User: The target is Anti-bacteriophage protein A/HamA C-terminal domain-containing protein.

Target sequence: MSTIFNSDKVLCNHISEVDLCTYFIGTDFDDSGNEFVRCNDLIKILQEVLLEFAFGINEASKISHTQIISKLSDAAKSIYKIKDFETVRQLYEEGKDIDSIKSTKKYLSRGEFGELILHMLLRDFHNTIPLLSKIYFKDSYSFTVHGFDAVHIEPETQSLWLGESKLYTDGKAGIKELINDILEHLKKDYLNDEFNIISKKIKPYDDIPEKKYWLNLMNENTSLKDILTSVTIPLLCVYTSDTYNQKDFLKEYEKEMRTLKQYFDDNNSHPLKTKLNIILILFPVKNKNELVKNLHRRLHTLQGLSS

Starting minibinder: MSRRRRRRRKAYRAYRRFLRLFADFIRFILDIIDNDPGPSPEQRKKVMKLVERYGPRVDYEKDEFKRELRRQ

Predicted starting complex, target first:
Amino acid sequence: MSTIFNSDKVLCNHISEVDLCTYFIGTDFDDSGNEFVRCNDLIKILQEVLLEFAFGINEASKISHTQIISKLSDAAKSIYKIKDFETVRQLYEEGKDIDSIKSTKKYLSRGEFGELILHMLLRDFHNTIPLLSKIYFKDSYSFTVHGFDAVHIEPETQSLWLGESKLYTDGKAGIKELINDILEHLKKDYLNDEFNIISKKIKPYDDIPEKKYWLNLMNENTSLKDILTSVTIPLLCVYTSDTYNQKDFLKEYEKEMRTLKQYFDDNNSHPLKTKLNIILILFPVKNKNELVKNLHRRLHTLQGLSS
Amino acid sequence: MSRRRRRRRKAYRAYRRFLRLFADFIRFILDIIDNDPGPSPEQRKKVMKLVERYGPRVDYEKDEFKRELRRQ
């Protein structure tokens, strides 16, 4: 089956188990026969995802073709607006990157691109449909707390997908923070608060398949027992891995994936861990900081589309 | 398979068709504006021509999805 964004042509889903999915970036040859990791192709795919990520199902379905350029600019700005836009533009015209500015570390520590990657992976590899976007709701409706980085539905299993993502240099640090997220967010009172917010937002929407079913699942009177059987929790850790530099990549990759899964299992102290449908998603990249710098450069270009 | 289940599948198929074309449309635009620090006037013209030529097809599939959804 063809994916929406064709990310399966660039990424490999190597391990696919009920509670663990792992990805890596594929390689290609240049015209001189040199093998390289397809990091730039990943950047291109992530830009293609941007509008759907920023606006979700309802607002994306309202965009006409005459609005597409301004909406691309708006979507890029909704990730975060680049401060000192003209100064950064001049820096890029000089062939430099954000390493040349004092606030480089601030940009490298932002997690919004992890949320974008999560959206892409859920859409192309897990057959989900986006219901809401954390960035869009934060910007458009002045909500400061939407605890989940992704709110998707999966229609074949009628499952609500509530996702979290971390974009870290260190994989174990990212996993530790994902564990902290599930300890804080996966409990009845928190879920009910989030479900009330989500329900209020989708209630007036006229383009959500089976909307009544989702509103019923998120009803305040729905038992936690019923919620747990109908919700899936993808937890994405995107991080820098040295395995891309190893002679026997697949062997070292598989070993690292199993080590990180074991770390997650050993440290997940959630009281309902055996009742939650958690999927740990591991996505090592060659260099997280270079990924972010390249995405920032593209974000700048896109933010400038509407002058 | 029941009538209700068939209608759900039809709506989801229409949604997937719309999203596929929408993603392709975005990719075509981004392939034109491949240069940093931003699109040249020539690239902007090419994007506008693409939008005029390809965009109505995307809007058609969007309307088909919405039409299928209202049948539920």
């Amino acid at each position: 089956m063809s994916t929406i964004f064709n990310s399966d042509k660039v990424l490999c889903n190597h391990i696919s188990e009920v509670d663990l999915c792992t990805y890596f970036i594929g390689t290609d040859f240049d015209d001189s026969g040199n093998e390289f990791v397809r990091c730039n192709d990943l950047i291109k795919i992530l830009q293609e995802v941007l509008l759907e990520f920023a606006f979700g199902i309802n607002e994306a379905s309202k965009i006409s073709h005459t609005q597409i350029i301004s909406k691309l600019s708006d979507a890029a700005k909704s990730i975060y607006k680049i401060k000192d836009f003209e100064t950064v533009r001049q820096l890029y015209e000089e062939g430099k990157d954000i390493d040349s500015i004092k606030s480089t570390k601030k940009y490298l520590s932002r997690g919004e691109f992890g949320e974008l990657i999560l959206h892409m992976l859920l859409r192309d590899f897990h057959n989900t449909i986006p219901l809401l976007s954390k960035i869009y709701f934060k910007d458009s409706y002045s909500f400061t707390v939407h605890g989940f980085d992704a709110v998707h539905i999966e229609p074949e299993t009628q499952s609500l997908w509530l996702g979290e993502s971390k974009l870290y240099t260190d994989g174990k640090a990212g996993i530790k923070e994902l564990i902290n997220d599930i300890l804080e967010h996966l409990k009845k009172d928190y879920l009910n608060d989030e479900f009330n917010i989500i329900s209020k937002k989708i209630k007036p929407y006229d383009d959500i398949p089976e909307k009544k079913y989702w509103l019923n699942l998120m009803n305040e009177n729905t038992s936690l027992k019923d919620i747990l059987t109908s919700v899936t929790i993808p937890l994405l850790c995107v991080y820098t891995s040295d395995t891309y530099n190893q002679k026997d990549f697949l062997k070292e990759y598989e070993k690292e994936m199993r080590t990180l899964k074991q770390y997650f299992d050993d440290n997940n102290s959630h009281p309902l861990k055996t009742k939650l449908n958690i999927i740990l998603i591991l996505f090592p990249v060659k260099n997280k900081n270079e990924l972010v710098k390249n995405l920032h450069r593209r974000l700048h270009t896109l933010q400038g589309l509407s002058s | 398979m029941s009538r209700r289940r068939r209608r759900r599948r039809k709506a989801y198929r229409a949604y997937r068709r719309f999203l596929r074309l929408f993603a392709d449309f975005i990719r075509f635009i981004l392939d034109i504006i491949d240069n940093d620090p931003g699109p040249s006037p020539e690239q902007r013209k090419k994007v506008m021509k693409l939008v005029e030529r390809y965009g109505p097809r995307v809007d058609y599939e969007k309307d088909e999805f919405k039409r299928e959804l209202r049948r539920q």

Expert: All structures and binding outcomes here are computer predictions, not measurements.

User: What does M48R+F65Y do to the binder?

Expert: Computed binding goes down, so the starting design remains the template. On binder helix 2, R48 rests against target I69, which methionine only grazed, and Y65 adds a backbone hydrogen bond to its contact with target D207. However, binder Y12 and L69 lose target P209. Neither mutation can be blamed alone.

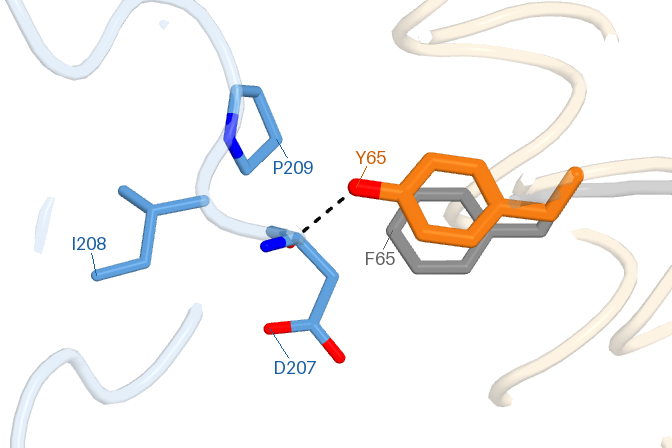
F65Y beside target D207, I208 and P209, with the old side chain gray, the new one orange and target residues blue. In every panel, a dashed line is a polar contact in that particular model; the description keeps to bonds found in a majority of the models.

User: What about F22V+V51Y?

Expert: This pair is predicted to boost binding greatly, and the mutant becomes the template. On helix 1, the smaller V22 keeps target I68 but gives up L51. On helix 2, Y51 keeps target H65 but leaves I68. The binder repositions, and its Y12 and Y15 gain hydrogen bonds to the target's D207 backbone and E52, respectively. Redistributing bulk may seat the helices better, though the credit belongs to the pair.

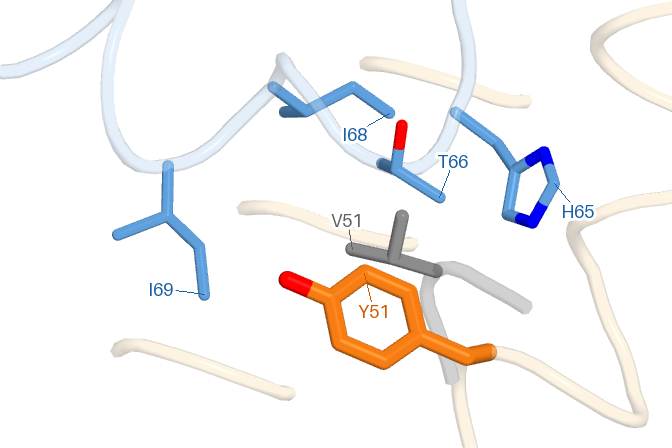
V51Y with target H65, T66, I68 and I69.

User: And L30K?

Expert: The predicted effect is strongly negative, so L30 stays. This helix 1 leucine lies against target Q47, and with lysine the binder has no reliable placement. A positive charge may be unwelcome near target R298.

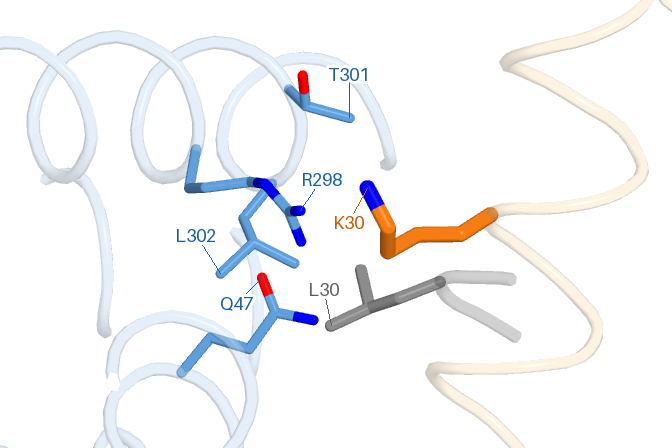
L30K with target Q47, R298, T301 and L302.

User: How does V58A fare?

Expert: It is predicted to diminish binding and is dropped. On helix 2, valine touches target H65, whereas alanine makes no lasting contact. Binder F18, I26 and I33 also lose contacts, suggesting that valine's bulk helps steady the wider interface.

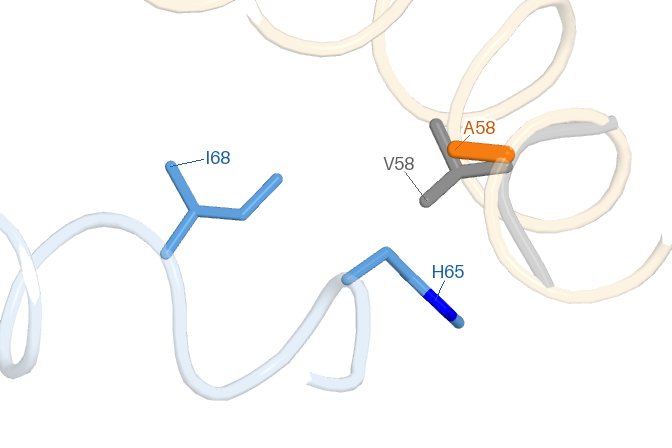
V58A near target H65 and I68.

User: What happens with D34Q?

Expert: Computed binding goes down, and the template keeps D34. This helix 1 aspartate forms a salt bridge with target R298. Neutral glutamine finds no stable partner, so the charge probably matters.

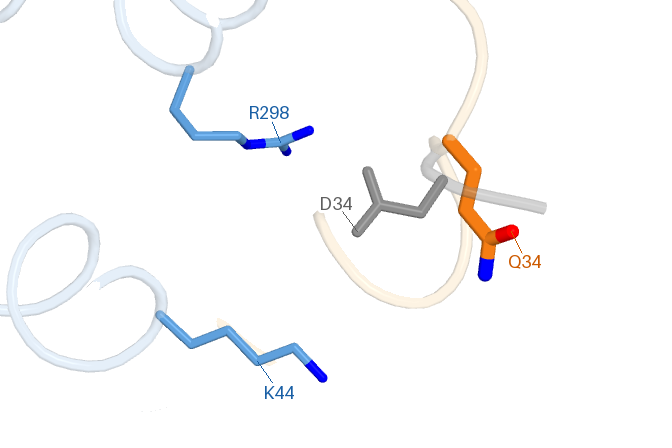
D34Q with target K44 and R298.

User: What about K62F in the binder?

Expert: Computed binding falls sharply, so lysine stays. From helix 2 it lies against the target's S61 and K62, while the mutant cannot be placed with confidence. A rigid aromatic ring may suit this polar patch less than a flexible, charged chain.

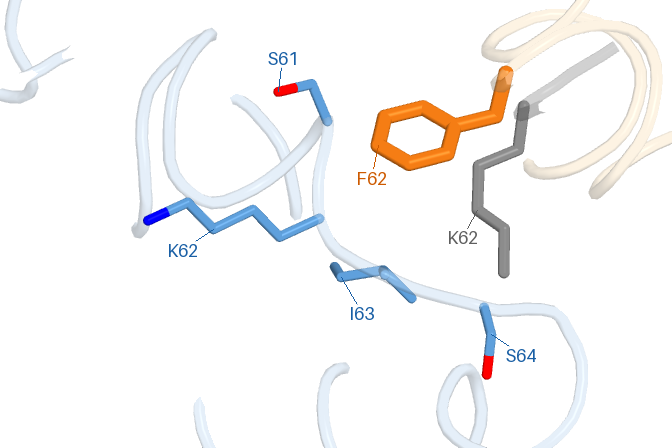
Binder K62F beside target S61, K62, I63 and S64.

User: And Y15W+L30Q?

Expert: The predicted effect is roughly neutral, leaving the template unchanged. On helix 1, W15 preserves tyrosine's hydrogen bond to target E52 and contacts with I57 and S61, adding A60. Binder Q30 still meets target Q47 and gains a hydrogen bond to the K44 backbone. Binder F18 loses target A60 and S61, perhaps offsetting these gains. In this pairing, position 30 accepts an uncharged polar residue.

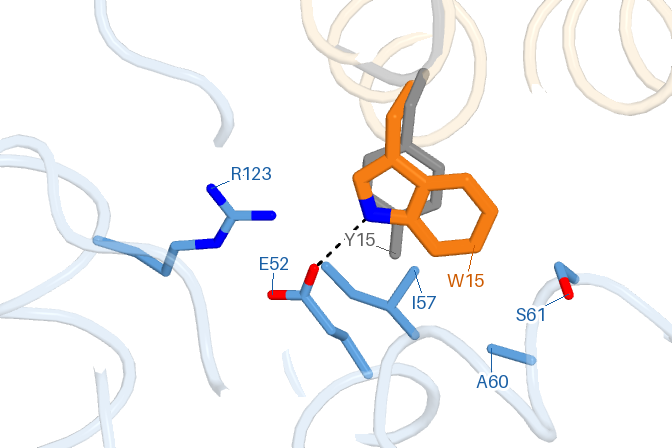
Y15W among target E52, I57, A60, S61 and R123.

User: What does R27N do?

Expert: It is predicted to diminish binding greatly, so R27 is retained. This helix 1 arginine lies along target E48 and forms a salt bridge with it. The shorter, neutral asparagine offers only a hydrogen bond, and a new salt bridge from binder R4 to target E210 apparently cannot compensate.

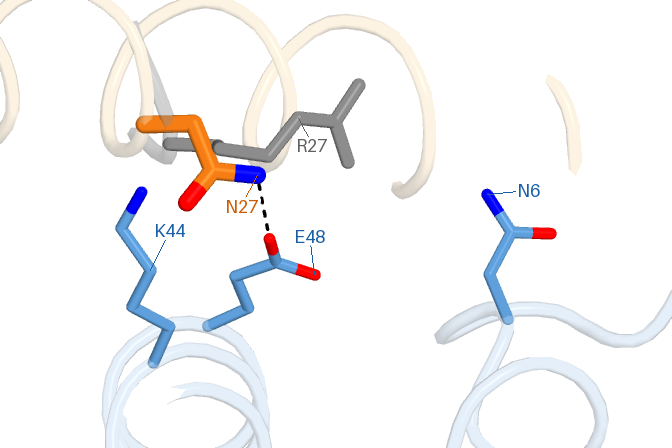
R27N with target N6, K44 and E48.

User: How about L19Y?

Expert: Computed binding goes up, making this mutant the template. On helix 1, leucine touches target I4, F5 and E52. Tyrosine trades I4 for L51 and A60 and hydrogen-bonds to the E52 backbone. Its ring probably fills the site better while its hydroxyl anchors it, although contacts also change elsewhere.

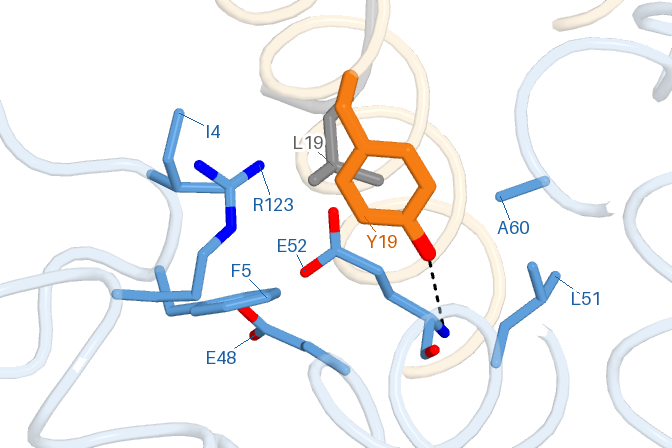
L19Y among target I4, F5, E48, L51, E52, A60 and R123.

User: And Q72F?

Expert: The predicted effect is strongly negative, and Q72 stays. Either residue at the binder's C-terminus touches target P209, but only glutamine hydrogen-bonds to the E210 backbone. Binder A11 and Y12 also lose contacts, so that polar link may help secure neighboring interactions.

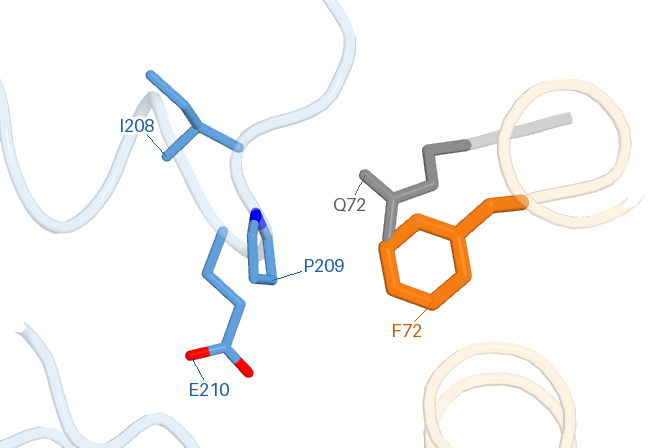
Q72F beside target I208, P209 and E210.

User: What comes of V22H?

Expert: Computed binding goes down steeply, so the template keeps V22. Histidine retains valine's contact with target I68 and adds I63, including a backbone hydrogen bond. Yet the binder shifts, rearranging its contacts around target E156 and E210. As the earlier design with phenylalanine also fares worse, a small side chain may fit this helix 1 position best.

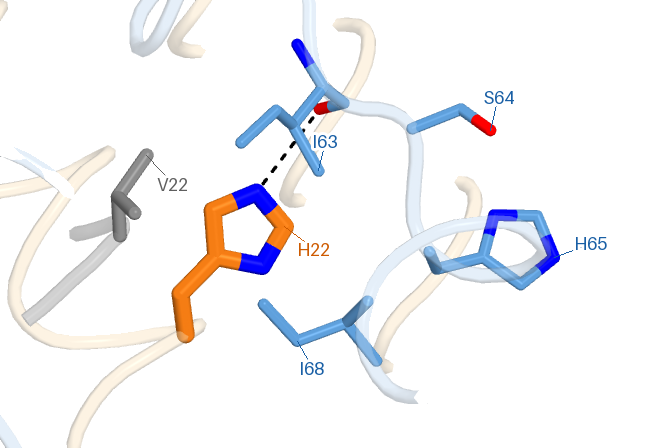
V22H with target I63, S64, H65 and I68.

User: What about K62R+K66M?

Expert: Together they are predicted to diminish binding, and neither is kept. On helix 2, R62 holds target S61 and exchanges contact with target K62 for a hydrogen bond to the I63 backbone. Binder M66 still touches target D207 but lacks lysine's salt bridge to it and hydrogen bond to the S61 backbone. Those losses may explain the decline.

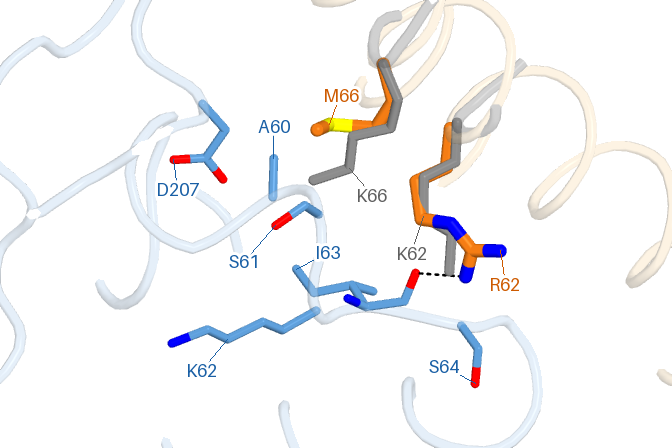
Binder K62R+K66M with target A60, S61, K62, I63, S64 and D207.

User: And R44K+K62R?

Expert: Computed binding is about the same, so the template stands. At binder position 44, on helix 2, neither residue consistently reaches the target. Binder R62 keeps lysine's contacts with target S61 and K62 and adds S64. Arginine thus seems tolerated, pointing to K66M as the likelier cause of the previous loss.

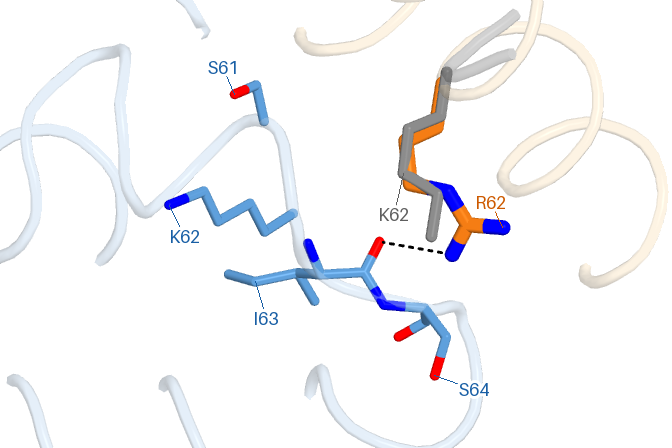
Binder K62R near target S61, K62, I63 and S64.

User: How does Y12W+Y19N fare?

Expert: The predicted effect is strongly negative, and both helix 1 tyrosines stay. W12 keeps much of the nonpolar contact but loses hydrogen bonds to target E210, W214 and the P209 backbone. Binder N19 hydrogen-bonds to target E52 but no longer reaches F5, L51 or A60. Either loss, or both, could be responsible.

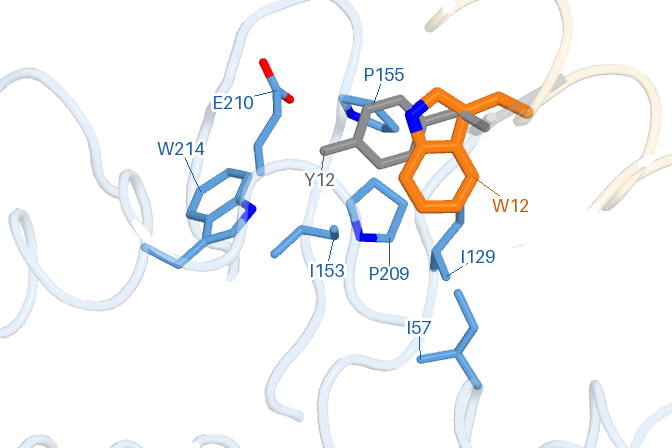
Y12W among target I57, I129, I153, P155, P209, E210 and W214.

User: Which design is best overall?

Expert: The template carrying F22V+V51Y+L19Y, whose predicted binding is far better than the starting design's.

Final sequence: MSRRRRRRRKAYRAYRRFYRLVADFIRFILDIIDNDPGPSPEQRKKVMKLYERYGPRVDYEKDEFKRELRRQ

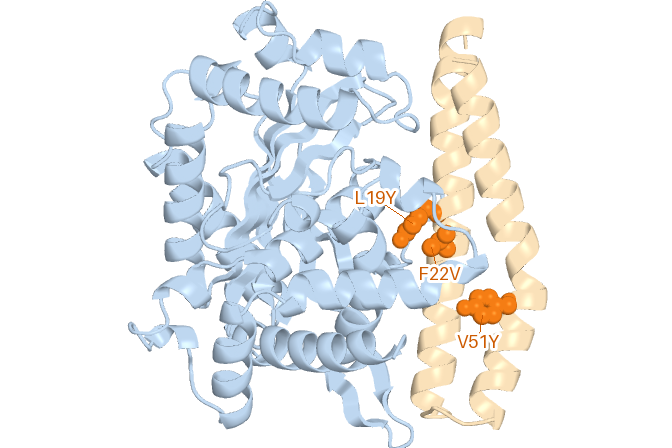
The final complex, with the target pale blue, the binder pale orange and side chains that differ from the start as orange spheres.

User: What does this target want from a binder?

Expert: On helix 1, the predictions favor aromatics that also hydrogen-bond: Y12 by target P209 and E210, Y15 by target E52 and I57, and Y19 among target F5, L51, E52 and A60. They also favor small V22 against target I68, paired with Y51 on helix 2, which joins V58 at target H65.

Around these, the favored polar links are binder R27 to target E48, D34 to target R298, Q72 to the target's E210 backbone and probably K66 to target D207. Binder position 62 appears to suit a long, positively charged side chain, and position 30 an uncharged one.

The predictions argue against removing those salt bridges, trimming V58 or combining Y12W+Y19N, and against giving the binder histidine at 22, lysine at 30, or phenylalanine at 62 or 72.